# Designing a minibinder for Leucine rich repeat containing 20

The target is Leucine rich repeat containing 20, from Chondrichthyes.

Target sequence: MAADAARVARIVNEAVEEGSSSLDLGNCKLNIFPVALFKVMRNIKENIHYISLANNEMKSVTSEFISNFKQLRELNLEGNSLKQLPDAVMSLMHLTAINLARNKFSVFPEQLTEVKTLENINLEENQIVEVPVEKIRSLPSLKILNLKSNPLSTEALAMCHSDSQHHILTVTDQKAQ

Starting minibinder: MREKLEKELKKFFKEFIPGTTEESAAERVERLKKRNPEAYERFLEALEKGEKTGDEDDMTERAARVLAGISEDELER

Modelled complex:
Amino acid sequence: MAADAARVARIVNEAVEEGSSSLDLGNCKLNIFPVALFKVMRNIKENIHYISLANNEMKSVTSEFISNFKQLRELNLEGNSLKQLPDAVMSLMHLTAINLARNKFSVFPEQLTEVKTLENINLEENQIVEVPVEKIRSLPSLKILNLKSNPLSTEALAMCHSDSQHHILTVTDQKAQ
Amino acid sequence: MREKLEKELKKFFKEFIPGTTEESAAERVERLKKRNPEAYERFLEALEKGEKTGDEDDMTERAARVLAGISEDELER
């Protein structure tokens, strides 16, 4: 698997040199977050609030990744091959937005229902059938849950539509069939 | 001959390029020596400077700076 190693090195070195609060490693052909980056970024990782790993080839996000970026406010993992999240995600005390669109989730990542700071969850274009609506109702800050283009069951759709407290998007999951 | 520094370079590739095995790391070092000896020497110099600090993280950061200056063609060919 040919990661774009030199480009990744340039992006990360620039972030370290500038003391950036964000890291954009989108479209880098990554299949996992390289462990060397925890060493390279050791002096700025406490200040990283925004990470994009969009449009890579990732099949997993490790607990090590989560524990190294505890101050994350937004995490973009759209356009990967993720099927699950590590339980460590529940320890992200500042996370307000997570984008998991265009992944391979067939089971709702229930770890997110324990992240009380979440305002925006994007799970568009996954393979989710059932939704833990009661647990989602308990999220005090949630504003938007995007479940468009998922094969939600009739029961899941009904439960999502009965929730008046959150903006749960399901419009495109009712395509002609 | 800098066998010790080559071992550190292999370790760097294994940690920076996910999926790299001990064998594929060795192949990459040999390709680098043959096709871009200047970059190979820059890696060894960076690793040697990092080794003198006694800080493995500094060693990794210095090698990453060398990598940032190399085109993907130089690395893969």

All structures and outcomes here come from computed predictions of the interface, and no affinity has been measured.

## The binder's helices 1, 4 and 5

What does F16M/A64L/E72D do to the starting binder? Phe16, in helix 1, rests on target Ala5, Val8, Ala9, Ala36 and Leu37. Ala64, in helix 4, has a backbone hydrogen bond to target Asn13. Glu72, in helix 5, hydrogen-bonds to the backbone of target Ala5 and Ala6.

Prediction: the modelled interface improves, and this variant becomes the template, the best design so far and the base for further swaps. Leu64 packs against target Ala9, Asn13 and Val40, Met16 gives up only Ala5, and Asp72 keeps the hydrogen bonds. Leucine's added nonpolar surface plausibly helps, though no swap is tested alone.

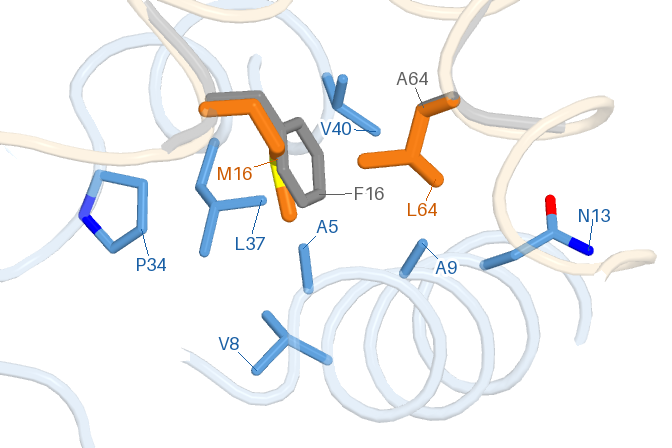
F16M and A64L near target Ala9, Asn13, Leu37 and Val40, with old side chains gray, new ones orange and target residues blue. Each close-up shows one of several predicted models, with close polar atoms joined by dashes; the discussion ignores those that don't recur across predictions.

How does helix 4 take E61D/R65P/L67F? Glu61 lies against target Val40 and forms a salt bridge with Arg42. Arg65 grazes target Asn13, and Leu67 covers target Ala5, Ala6 and Ala9.

Prediction: the combination is expected to be deleterious. Asp61 keeps the salt bridge but leaves target Val40, Pro65 meets Asn13, and Phe67 covers the same alanines. Proline lacks the backbone NH a helix needs, so strain may contribute.

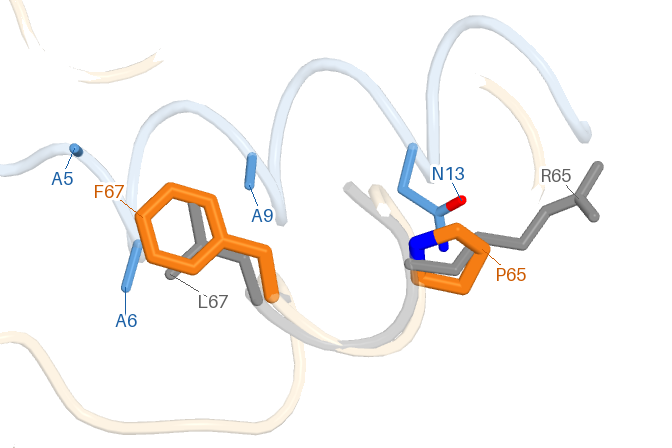
L67F and R65P beside target Ala5, Ala6, Ala9 and Asn13.

What about D57V/E61P/L64W, in the same helix? Asp57 leans on target Lys39 and Arg42, Glu61 pairs with that arginine, and Leu64 spans target Ala9, Asn13 and Val40.

Prediction: the modelled interface deteriorates sharply, with no reliable placement of the binder. Losing acids beside a basic patch, putting proline in a helix and crowding in tryptophan could each be responsible.

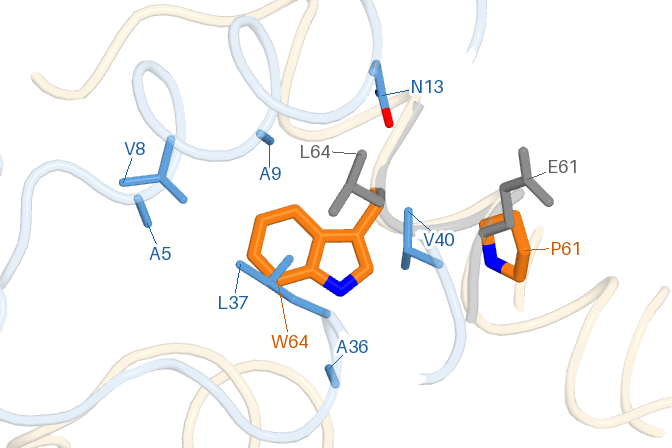
L64W and E61P with target Ala9, Asn13, Leu37 and Val40.

## The binder's periphery

Does K14I/E27A/S71T make a difference? Lys14 in helix 1 and Glu27 in helix 2 have no lasting contact with the target, while the loop residue Ser71 brushes target Ala6.

Prediction: predicted binding is stronger, and this becomes the template. Ile14 and Ala27 still make no lasting contact, and Thr71 only skims target Ala6, so the contacts do not explain the gain.

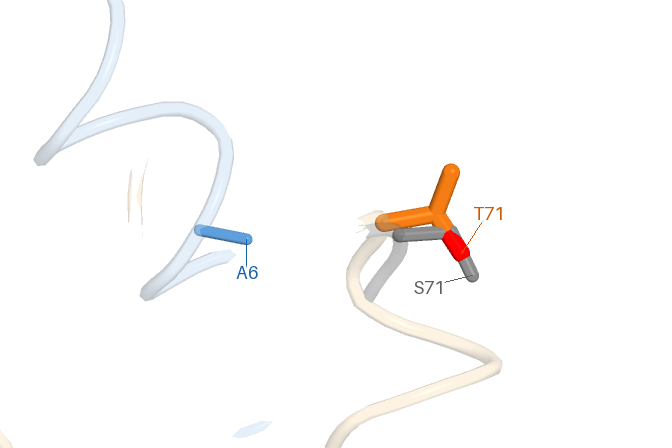
S71T next to target Ala6.

## Along the binder's helix 4

What follows from D57Q/L64V/L67F? Asp57 touches target Lys39 and Arg42, while Leu64 and Leu67 meet over target Ala9, reaching out to Val40 and Ala5 respectively.

Prediction: predicted binding is much weaker. Gln57 hydrogen-bonds to target Arg42, but Val64 retains only Val40 and Phe67 slips off Ala9. Binder Met16 also loses target Val8, suggesting a less snug nonpolar core.

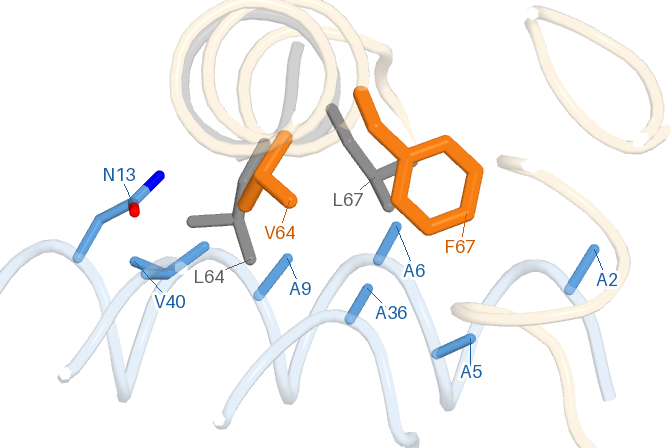
L67F and L64V around target Ala5, Ala6, Ala9 and Val40.

How does T60I/E61R/D72S fare? Thr60 sits on target Ala36 and Lys39, and Glu61 pairs with target Arg42. In this template, Asp72 hydrogen-bonds to the backbone of target Ala5, Ala6 and Arg7.

Prediction: these swaps are predicted to be strongly deleterious. Ile60 trades target Ala36 for Val40, Arg61 loses the salt bridge, and Ser72 loses the hydrogen bonds. Backbone NH groups at the start of a helix welcome a carboxylate, and serine is probably a poor substitute.

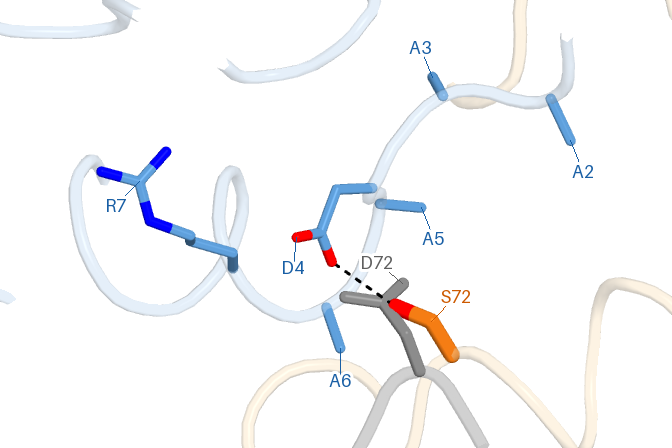
D72S beside the target stretch from Ala2 to Arg7.

What happens with E61L/L64D/R65P? Glu61 and Leu64 both touch target Val40, with Glu61 also engaging Arg42. Arg65 lies at the fringe of target Asn13.

Prediction: the modelled interface deteriorates greatly, and no dependable binding arrangement emerges. Likely costs include a missing salt bridge, a charge facing nonpolar surface and a proline within the helix.

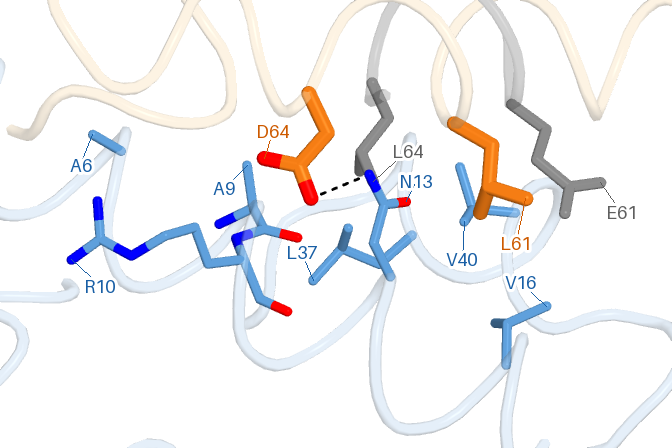
L64D and E61L near target Ala9, Asn13, Leu37 and Val40.

What do the amides of D55N/E61Q/L64Q bring? Asp55, in a loop, just reaches target Arg42, the partner of Glu61. Leu64 rests on target Ala9, Asn13 and Val40.

Prediction: predicted binding weakens markedly. Asn55 makes no steady contact, and Gln61 hydrogen-bonds to target Arg42. Gln64 packs on target Ala9 and Val40 and hydrogen-bonds to the Ala9 backbone. These bonds apparently cannot replace a charge pair and leucine's nonpolar fit.

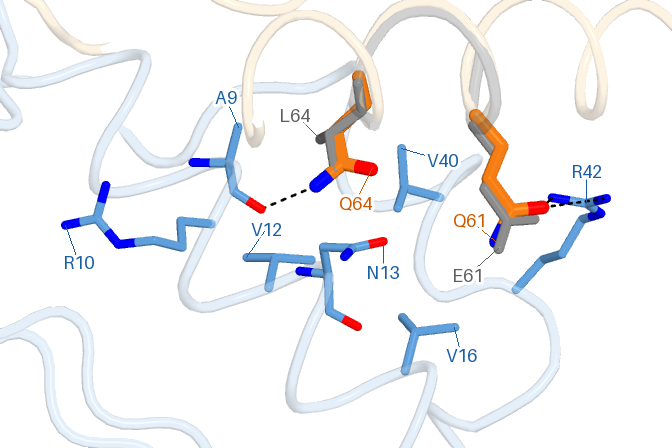
L64Q and E61Q with target Ala9, Asn13, Val40 and Arg42.

Where does L64A/R65Y/E76Q lead? Leu64 bridges target Ala9, Asn13 and Val40, whereas Arg65 and Glu76 only brush target Asn13 and Ala2, respectively.

Prediction: the variant is predicted to be highly deleterious. Ala64 regains its backbone hydrogen bond to target Asn13 but loses the packing. Tyr65 and Gln76 remain marginal, making the loss of leucine the likeliest cause.

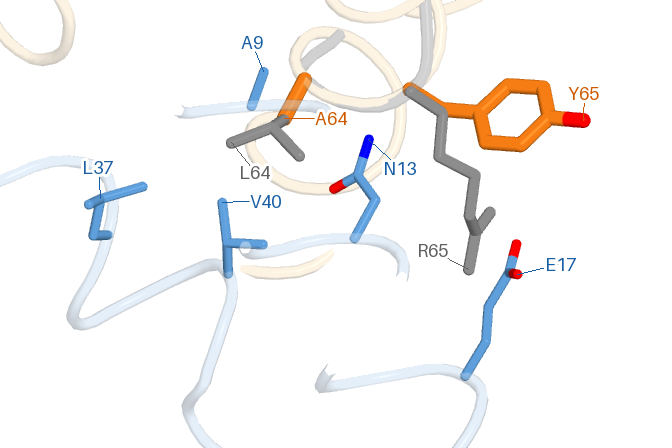
L64A and R65Y near target Ala9, Asn13, Glu17 and Val40.

## The binder's loop after helix 1

What is the effect of I17V/P18W/E56A? In the loop, Ile17 touches target Ala5, and Pro18 lies on target Ile32 and Pro34. Over in helix 4, Glu56 forms a salt bridge with target Lys39.

Prediction: predicted binding is weaker. Val17 keeps target Ala5, while Trp18 spreads over a broad area including target Met1, Val8, Leu30 and Pro34 and hydrogen-bonds to the Lys29 backbone. However, Ala56 loses the salt bridge and binder Asp72 loses its bond to target Ala5, which may outweigh the extra surface.

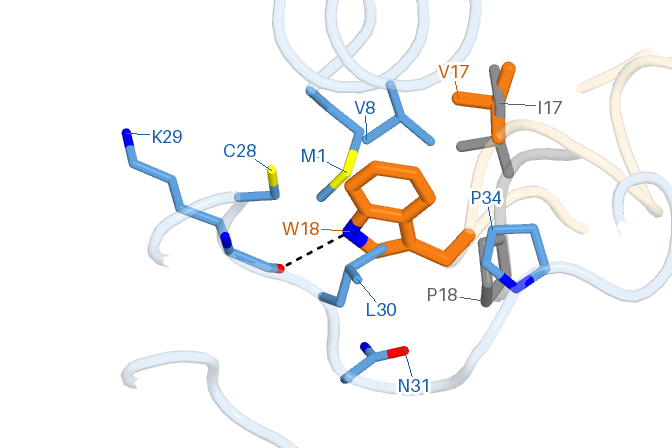
P18W and I17V among target Met1, Val8, Lys29, Leu30 and Pro34.

## Facing the target's first helix

How does the binder respond to L64F/R65D/L67N? Leu64 and Leu67 together cover target Ala5, Ala6, Ala9, Asn13 and Val40, with Arg65 at the edge of Asn13.

Prediction: the modelled interface deteriorates severely, leaving the binder's position uncertain. Phenylalanine may be too bulky at 64, and asparagine too polar for the alanines opposite 67.

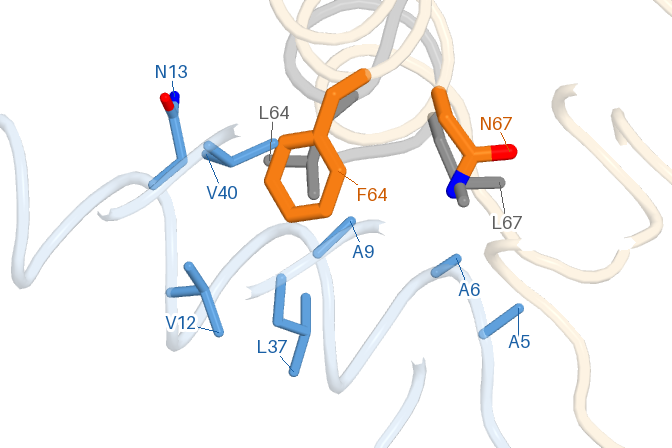
L64F and L67N against target Ala5, Ala6, Ala9 and Val40.

And E56Y/L64F/D72K? Glu56 pairs with target Lys39, and Leu64 sits between target Ala9 and Val40. Asp72 caps the target's first helix, despite lying close to the like-charged target Asp4.

Prediction: predicted binding is far weaker, and no convincing complex forms. Lysine might suit target Asp4, but it cannot accept the backbone hydrogen bonds. The lost Glu56 charge and the ring at 64 are also suspects.

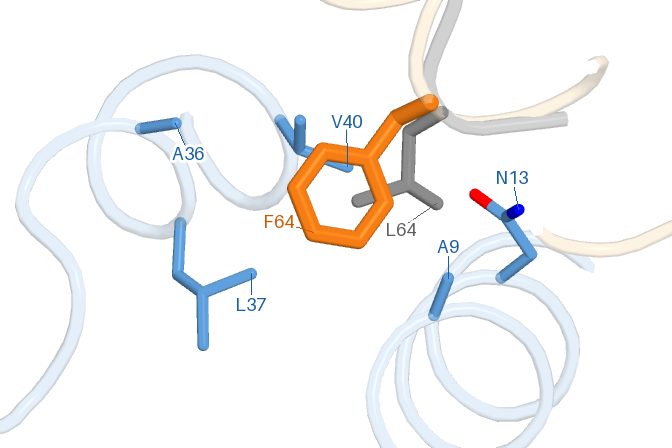
L64F near target Ala9, Asn13, Ala36, Leu37 and Val40.

What comes of D58S/L67R/A68L? Asp58 hardly reaches target Arg42, Leu67 lies across target Ala5, Ala6 and Ala9, and Ala68 nestles against target Ala9 and Arg10.

Prediction: a strongly deleterious effect is predicted, with no trustworthy placement on the target. Arginine would bring charge onto a nonpolar patch, and leucine may overfill the space at 68.

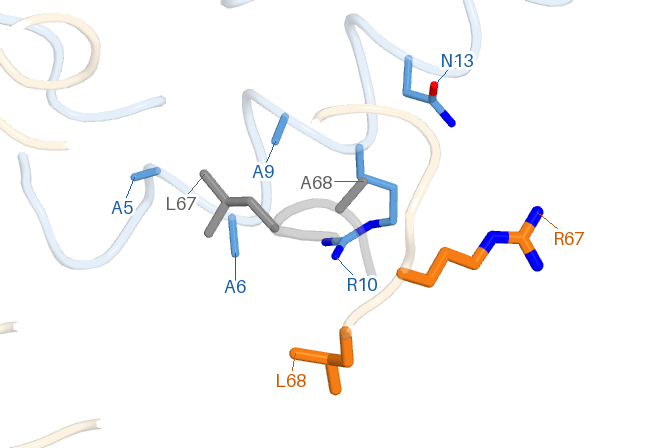
A68L and L67R, superimposed on the template's pose, beside target Ala5, Ala6, Ala9 and Arg10.

What does L64A/L67F/D72E change? Both leucines touch target Ala9, and Asp72 accepts hydrogen bonds from the backbone of target Ala5, Ala6 and Arg7.

Prediction: the modelled interface deteriorates substantially. Ala64 and Phe67 no longer pack on target Ala9, and Glu72 merely touches target Ala3. Glutamate did cap the helix in the starting binder, so its displacement here may reflect altered packing nearby.

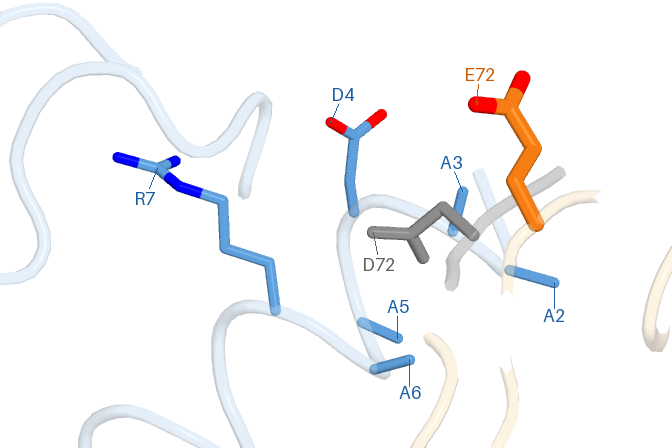
D72E alongside target residues Ala2 through Arg7.

How does K11Q/L67K/D72T compare? Lys11, in helix 1, sits near the like-charged target Lys39. Leu67 covers target Ala5, Ala6 and Ala9, next to the cap formed by Asp72.

Prediction: predicted binding drops steeply, and the model finds no clear way to seat the binder. Any relief of repulsion at 11 seems outweighed by placing lysine on the alanines, removing the capping carboxylate, or both.

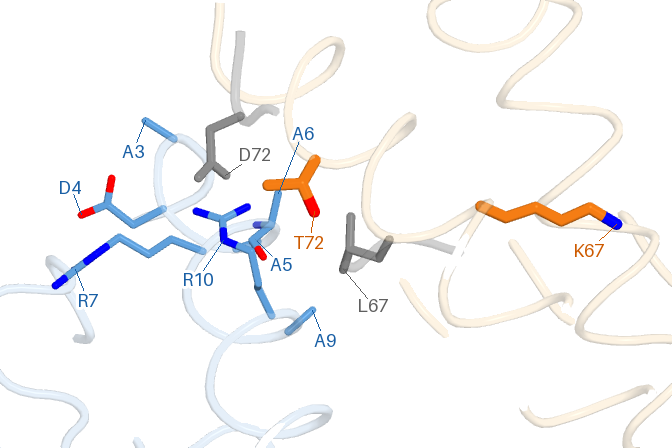
D72T and L67K, overlaid on the template's pose, near target Asp4, Ala5, Ala6, Arg7 and Ala9.

## Around the target's Ala36 and Lys39

What about M16F/E61Q/L75F? Met16 fits against target Val8, Ala9, Ala36 and Leu37. Glu61 contacts target Val40 and Arg42, and Leu75 grazes target Ala5.

Prediction: the set is predicted to be very deleterious. Both phenylalanines pack on target Ala5, and Phe16 keeps methionine's partners. Gln61 stays on target Val40 but has only a hydrogen bond to Arg42. The lost charge pair is a plausible cause, though crowding by the rings cannot be excluded.

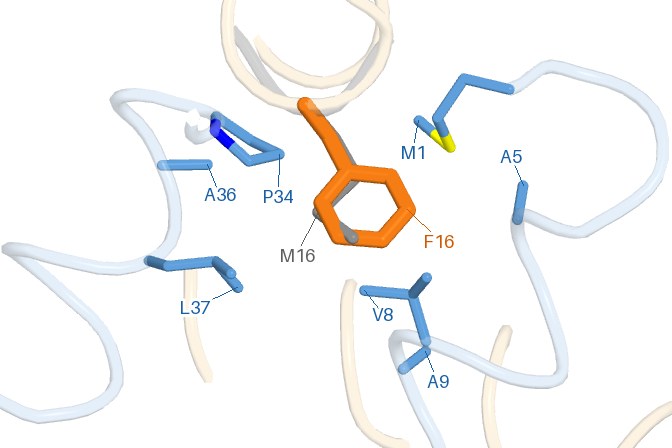
M16F amid target Ala5, Val8, Ala9, Ala36 and Leu37.

How does T60Y/L64V/A68I play out? In helix 4, Thr60 touches target Ala36 and Lys39, Leu64 touches target Ala9, Asn13 and Val40, and Ala68 touches target Ala9 and Arg10.

Prediction: the modelled interface deteriorates by a wide margin. Tyr60 keeps threonine's partners, while Val64 loses target Asn13 and Ile68 picks it up. Binder Glu56 loses its salt bridge to target Lys39, and binder Glu61 leaves target Val40, hinting that the new shapes shift the helix.

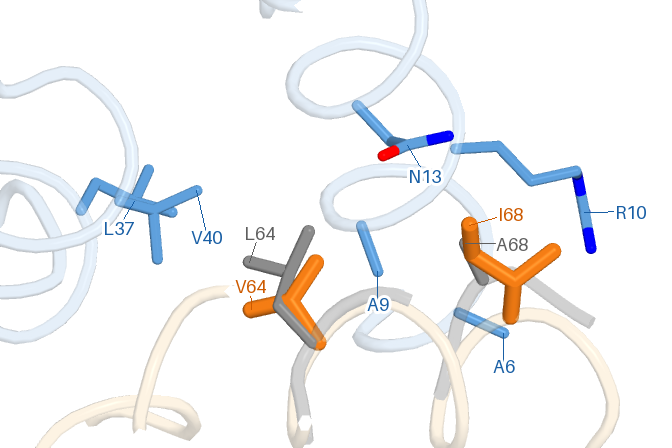
A68I and L64V by target Ala9, Arg10, Asn13 and Val40.

What results from E15M/P18W/E76M? Glu15, in helix 1, forms a salt bridge with target Lys39 and backbone hydrogen bonds with Val35 and Ala36. Pro18 rests on target Ile32 and Pro34, and Glu76 skims target Ala2.

Prediction: predicted binding is weaker. Met15 preserves the backbone bonds without the salt bridge, Trp18 now packs only on target Ala5, and Met76 has no steady contact. Binder Met16 also loses target Val8 and Ala9, so both charge pairing and core packing probably suffer.

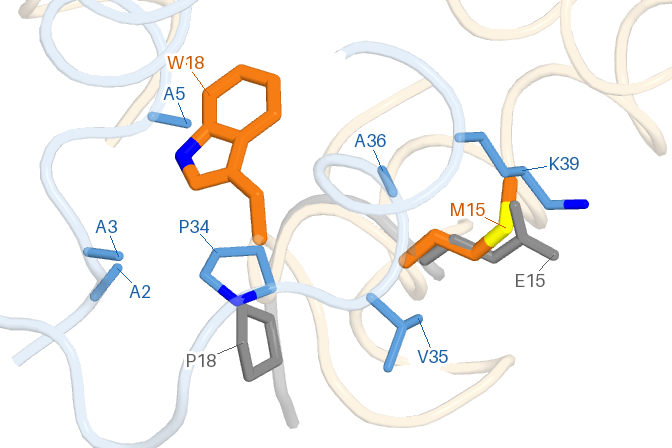
E15M and P18W near target Ala5, Pro34, Val35, Ala36 and Lys39.

## What this target wants

The best design carries F16M/A64L/E72D and K14I/E27A/S71T, and its interface is predicted with confidence.

Final sequence: MREKLEKELKKFFIEMIPGTTEESAAARVERLKKRNPEAYERFLEALEKGEKTGDEDDMTERALRVLAGITDDELER

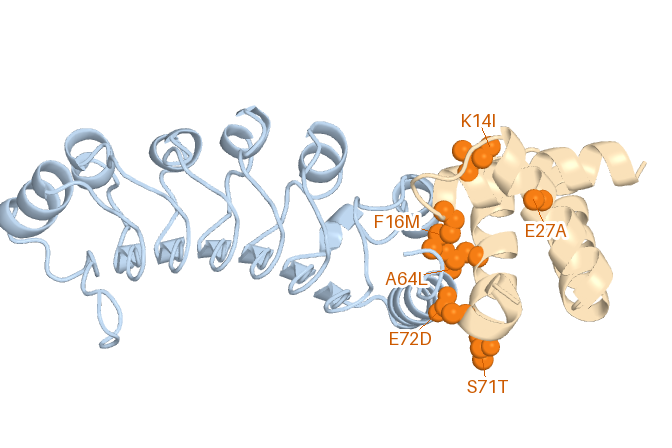
The whole final complex, with the target pale blue, the binder pale orange and side chains that differ from the start as orange spheres.

Because swaps always came in groups, lessons about single positions are inferences. The predictions favor a core of medium-sized nonpolar side chains: binder Met16, Leu64 and Leu67, gathered around target Ala9 and extending to Ala5, Leu37 and Val40. Every variant replacing either leucine fares worse, whether the substitute is smaller, aromatic, polar or charged. Beside this core, they favor keeping binder Pro18, Thr60 and Ala68 compact.

Around the rim, the predictions favor acids: binder Glu15 and Glu56 for target Lys39, Glu61 for target Arg42, and Asp72 to cap the target's first helix. They disfavor variants that remove these charges, put proline in helix 4 or add bulky rings, even when those rings touch more of the target.